Scientist: The target is a phosphotransferase system HPr family protein from Eubacteriales: MISINVKVMNQLGIHARTAAKLVRTAAAFKSSINAVKDGKLYDLKNVRGAITLNGKFGDELTIQFDGIDEAEASESINQLFLGGLGES

The starting minibinder is: SIKGLSPAEEREEEALSAEALRFILAQVTFSERVGLEGDPEIDRAFDEGAAAIDAARNGREMREALAEFQRRVAEVVARKRAAQQQ

Computed backbone of the complex, before any changes:
């Protein structure tokens, strides 16, 4: 299991377009991928989970990866957040 | 949200949610290709359509919300494309 910390760096945060990009990236991997926010787990392979997470600009999140490709998944997700979820 | 749905109703709502996701992703990809990525009117149509789908009380309302969502996004994109060609 790998845990990383990420920050929501785009002004609009996680909304329909950016949630879809997050889910698409997460779905490419076999590992389970969950965000932890306020003691709750949010499944990032599910659009409802990604939207319900409601990550806002400036939020810091812990993301947990557990599976055979967890290293690759964690790197890919980390890079997506560093790039502002593809949004300024 | 929990709606007290039967297993068949849950499968239908999951399928409609997945269709909405595929539609959004296809439009995001197209927008990147044609120089419309991040267009605020397109993003608003995405967000309002997703909210309408989430607010739907049953499969019929959800299907209608999805159809309207797809229609509106197609209309906005077509108008933006036409403006690019002036």

Colleague: Every structure and effect on binding here is a computed prediction, presumably a reasonable guess, but never a measurement.

Scientist: Is binder leucine 21 to aspartate something I'd regret ordering?

Colleague: No, predicted binding improves greatly, and this candidate becomes the template for further substitutions. In helix 1, leucine rests against target Ala20, Val23 and Val47. Aspartate still touches Val47 and hydrogen bonds to the backbone of target Val47 and Arg48, which probably suits a short carboxylate. Binder Leu25 now covers target Val23 and Val47.

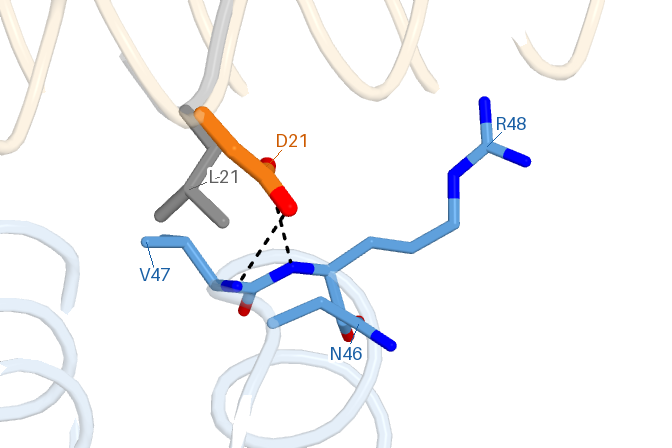
Leucine 21 to aspartate, with the old binder laid onto the new pose: old side chain gray, new orange, and target Asn46, Val47 and Arg48 blue. In every panel, a dashed line is a polar contact in that particular model; the text follows the consensus of the predictions, so the two can differ.

Scientist: Before I order aspartate 47 to arginine, does it hurt binding?

Colleague: Yes, modelled binding suffers badly. This helix 2 aspartate hydrogen bonds to target His15 and the Ala16 backbone. Arginine, long and positive, lies against target Ile51 and Asn54 instead, and the binder shifts.

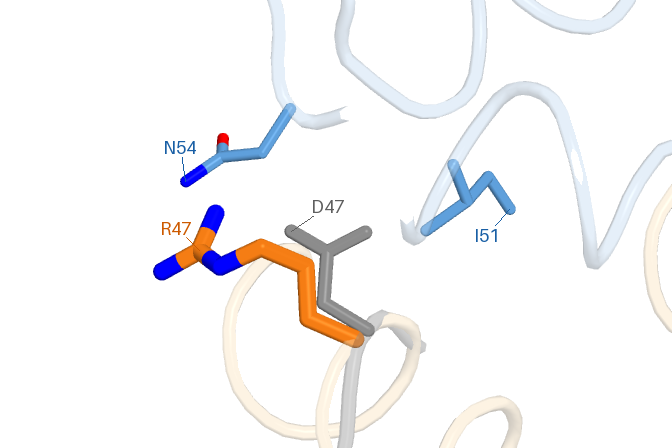
Aspartate 47 to arginine near target Ile51 and Asn54, with the old binder overlaid on the new pose.

Scientist: How would you classify aspartate 54 to phenylalanine?

Colleague: Affinity-enhancing in the prediction, so it joins the template. Aspartate makes no lasting contact from this helix 2 position, whereas the ring meets target Arg48 and Ile51, probably burying nonpolar surface.

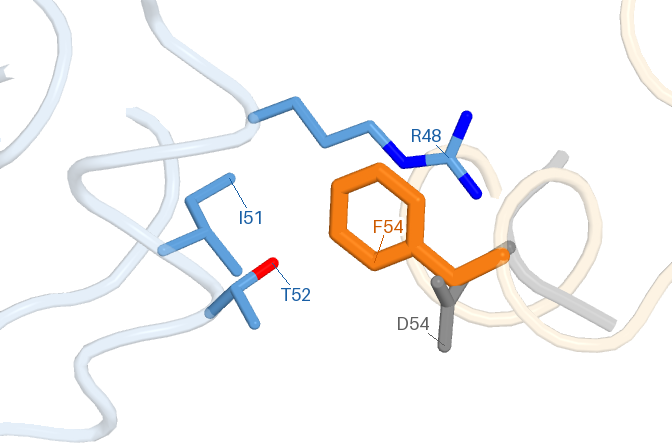
Aspartate 54 to phenylalanine, with target Arg48, Ile51 and Thr52.

Scientist: Would I regret aspartate 21 to glutamine together with threonine 29 to glutamine?

Colleague: Probably; expected binding gets worse. Binder Gln21 bonds to the target backbone at Lys45 and Val47 rather than Val47 and Arg48. Further along helix 1, position 29 loses its hydrogen bond to target Arg24. Either substitution could be responsible.

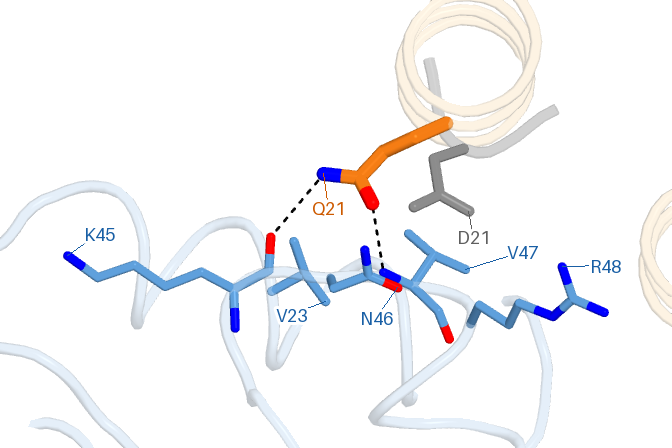
Aspartate 21 to glutamine, with target Val23, Lys45, Asn46, Val47 and Arg48.

Scientist: Does aspartate 43 to glutamate hurt binding?

Colleague: Yes, predicted binding falls sharply. From helix 2, both acids form a salt bridge with target Arg17 and sit near the like charge of target Glu87. Binder Glu32 even gains a bridge to target Lys21, so the contacts don't explain the loss.

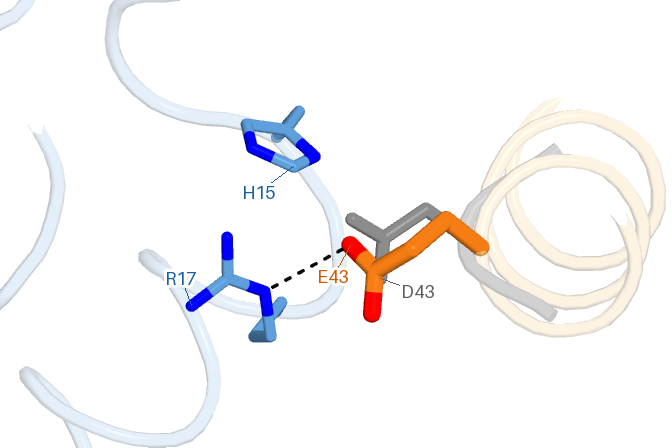
Aspartate 43 to glutamate, with target His15 and Arg17.

Scientist: Is serine 17 to threonine enhancing, reducing or neutral?

Colleague: Neutral for predicted affinity, so the template keeps serine. This helix 1 residue goes from grazing target Arg48 to resting against it with a hydrogen bond, without evident benefit.

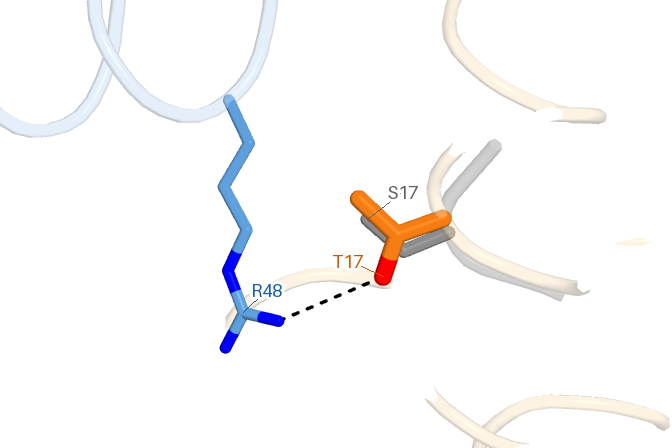
Serine 17 to threonine, with target Arg48.

Scientist: Would I regret ordering aspartate 21 to isoleucine?

Colleague: Probably; computed binding is far worse. Isoleucine's side chain cannot replace the hydrogen bonds to the target's Val47 and Arg48 backbone, a limitation leucine shares. That explanation is an inference, since this candidate has no reliable placement.

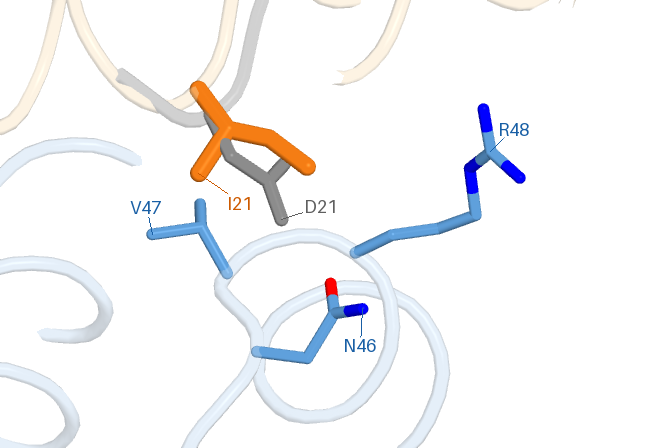
Aspartate 21 to isoleucine, with target Asn46, Val47 and Arg48.

Scientist: Before aspartate 43 to threonine goes on the order sheet, does it hurt?

Colleague: Yes, expected binding suffers greatly. Threonine loses the salt bridge to target Arg17 and only brushes target His15. Taken with glutamate, this suggests that both charge and length matter here.

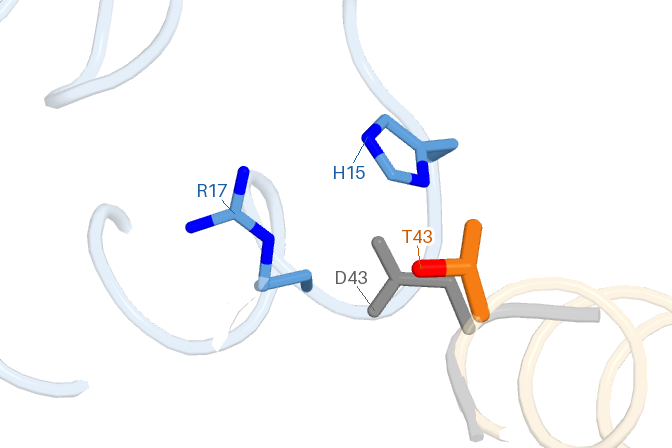
Aspartate 43 to threonine, with target His15 and Arg17.

Scientist: Classify aspartate 47 to glutamate.

Colleague: Affinity-reducing, as modelled. Glutamate keeps the bond to the target's Ala16 backbone and still touches His15, but no longer hydrogen bonds to it. Binder Glu37 also loses its bridge to target Arg17. The extra carbon may spoil a close fit.

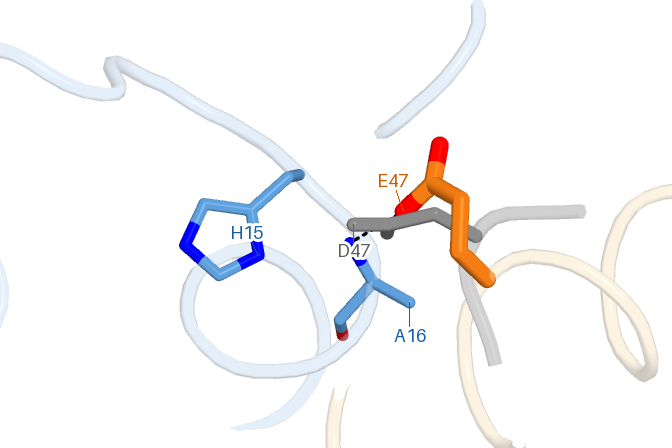
Aspartate 47 to glutamate, with target His15 and Ala16.

Scientist: Is aspartate 47 to tyrosine one I'd regret?

Colleague: Probably; predicted binding is much worse, and the pose is uncertain. A bulky ring presumably cannot reproduce aspartate's bonds to target His15 and Ala16. Like arginine and glutamate, it points to a preference for a short acid.

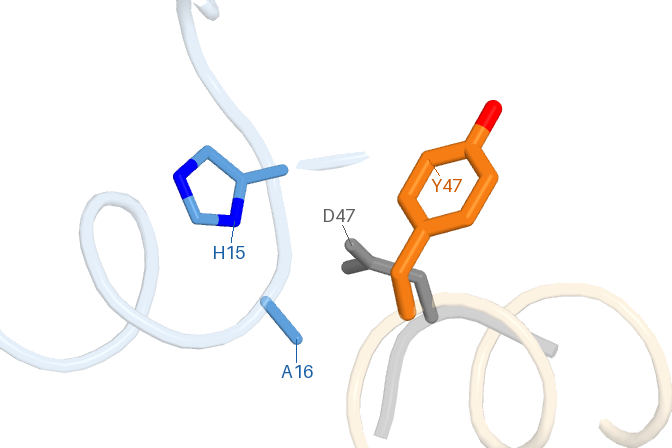
Aspartate 47 to tyrosine, with target His15 and Ala16.

Scientist: Does leucine 25 to isoleucine, paired with glutamate 37 to aspartate, hurt binding?

Colleague: No, the pair is predicted to help, and both enter the template. In helix 1, position 25 keeps target Ala20 and Val23 and trades Val47 for Arg24. In the binder's loop, the shorter acid retains salt bridges to target Arg17 and Lys21. Binder Ile24 also moves from target Val47 to Ala16 and Ala20. The helix may sit better, but neither substitution can be credited alone.

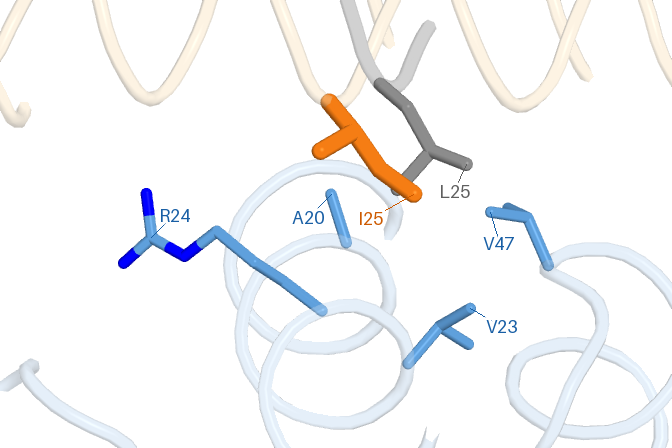
Leucine 25 to isoleucine, with target Ala20, Val23, Arg24 and Val47.

Scientist: Where does glycine 38 to tyrosine fall?

Colleague: It reduces computed affinity. The loop glycine scarcely reaches target Arg17, while tyrosine lies against target Arg17 and Glu87. Added contact doesn't explain a loss; perhaps the loop needs glycine's backbone freedom.

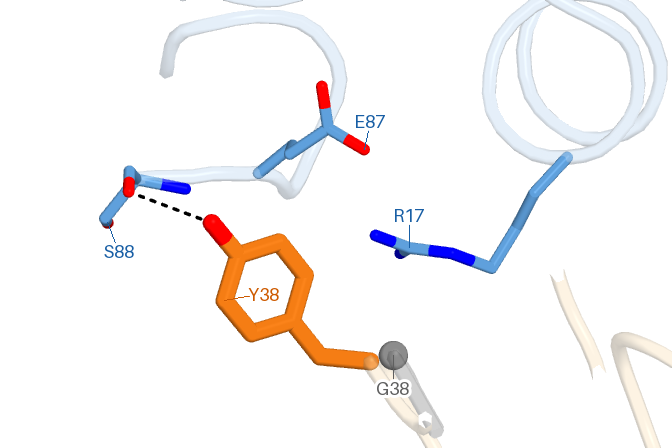
Glycine 38 to tyrosine, with target Arg17, Glu87 and Ser88.

Scientist: Would I regret isoleucine 25 to phenylalanine plus alanine 50 to lysine?

Colleague: Probably; modelled binding drops steeply, with no trustworthy pose. In the template, Ile25 fits against target Ala20, Val23 and Arg24, and Ala50 in helix 2 grazes target Ile51. The ring might crowd its site, or lysine might bring charge to a nonpolar patch; this candidate can't separate the two.

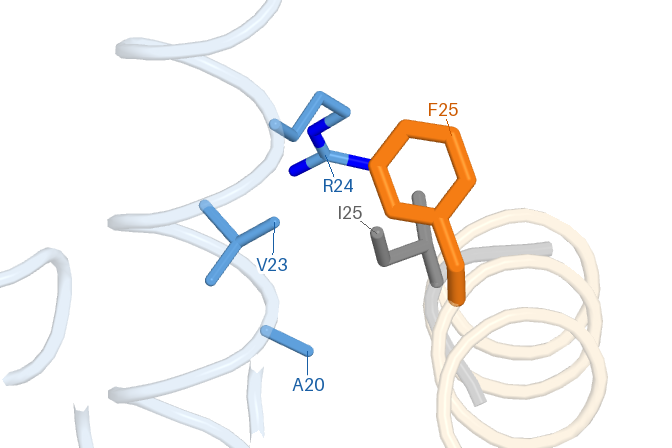
Isoleucine 25 to phenylalanine, with target Ala20, Val23 and Arg24.

Scientist: Before I order alanine 50 to methionine, does it hurt?

Colleague: No, it helps predicted binding and goes into the template. Where alanine hardly reaches target Ile51, methionine contacts target Val47, plausibly filling a hydrophobic gap. Binder Phe54 also gains contact with that valine, and binder Phe46 with target Arg17.

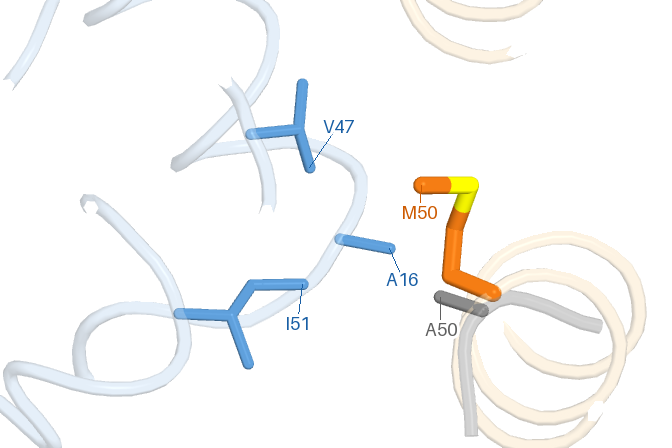
Alanine 50 to methionine, with target Ala16, Val47 and Ile51.

Scientist: How do you classify methionine 50 to isoleucine?

Colleague: Strongly affinity-reducing in the prediction. Isoleucine touches target Ala16 and Ile51 as well as Val47, but binder Ile24 loses target Ala16 and Ala20, and binder Ile25 loses Ala20 too. Branching near the backbone may disturb the neighbouring helix where flexible methionine adapts.

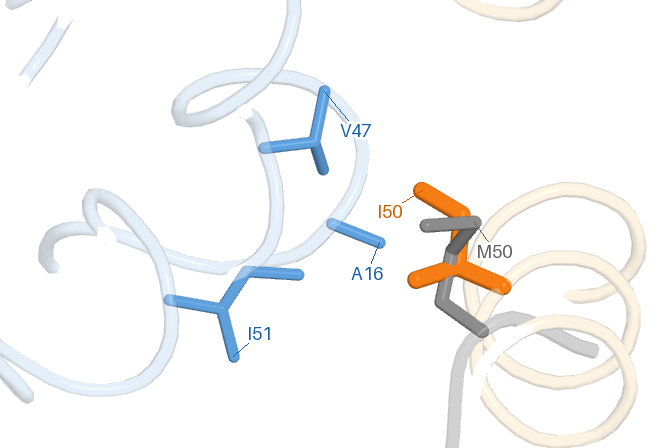
Methionine 50 to isoleucine, with target Ala16, Val47 and Ile51.

Scientist: Would I regret phenylalanine 46 to tyrosine?

Colleague: Not really; expected binding is about unchanged, and the template keeps phenylalanine. Either ring reaches from helix 2 to target Arg17, and the hydroxyl seems to add little.

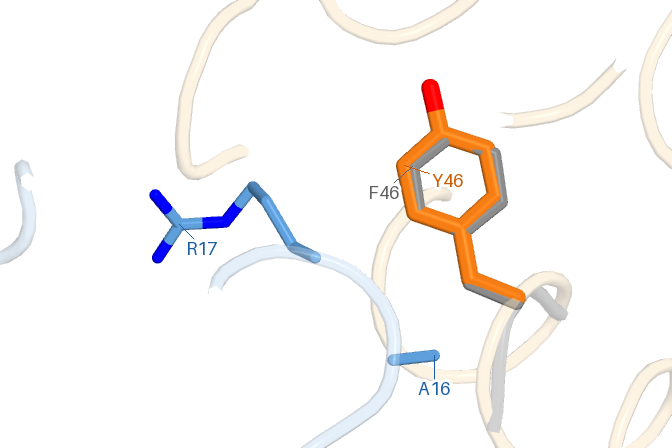
Phenylalanine 46 to tyrosine, with target Ala16 and Arg17.

Scientist: Does isoleucine 25 to tryptophan hurt binding?

Colleague: Yes, computed binding suffers severely. The binder shifts, and position 25 leaves target Ala20, Val23 and Arg24 for Ile51 and Thr52. The original site probably lacks room for a large ring, consistent with the candidate carrying phenylalanine there.

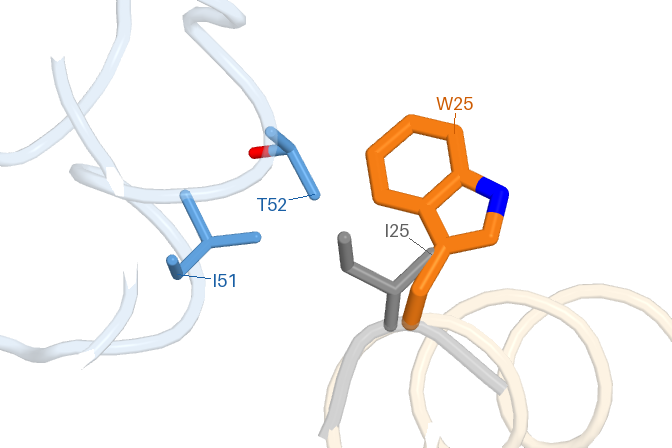
Isoleucine 25 to tryptophan near target Ile51 and Thr52, with the old binder overlaid on the new pose.

Scientist: Classify glutamate 32 to glutamine.

Colleague: Strongly affinity-reducing, as predicted. This helix 1 glutamate forms salt bridges with target Lys21 and Arg24. Glutamine holds no stable contact, and the binder sits differently. Since their sizes are similar, the missing charge is the likely cause.

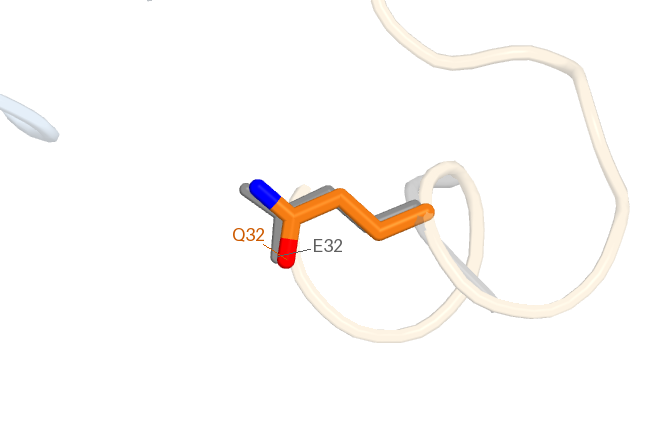
Glutamate 32 to glutamine, with the old binder overlaid on the new pose and no target residue near enough to draw.

Scientist: Which candidate is best overall?

Colleague: The template carrying Asp21, Ile25, Asp37, Met50 and Phe54. It is predicted to bind far better than the start, with a confidently modelled interface: SIKGLSPAEEREEEALSAEADRFIIAQVTFSERVGLDGDPEIDRAFDEGMAAIFAARNGREMREALAEFQRRVAEVVARKRAAQQQ

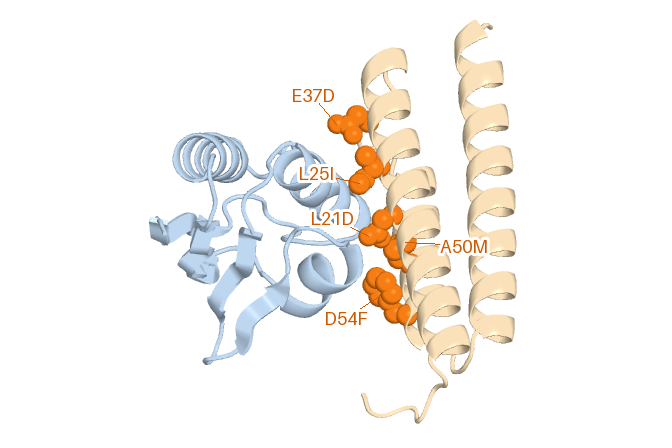
The final complex, with the target pale blue, the binder pale orange and side chains that differ from the start as orange spheres.

Scientist: So what does this target want from a binder?

Colleague: The predictions favor well-placed acids around a hydrophobic centre. Binder positions 21 and 47 prefer aspartate, bonding to the target backbone at Val47 and Ala16 respectively. Binder Glu32, Asp37 and Asp43 pair with the target's positive patch of Arg17, Lys21 and Arg24, while binder Thr29 hydrogen bonds to that Arg24.

For packing, they favor binder Ile24 and Ile25 over target Ala16, Ala20 and Val23, a flexible Met50 against target Val47, and an aromatic Phe54 across target Val47, Arg48 and Ile51.

They disfavor removing the charge at binder positions 21, 32, 43 or 47, lengthening the acids at 43 or 47, large rings at 25 or 38, and isoleucine at 50. Extra contacts alone do not guarantee better predicted binding.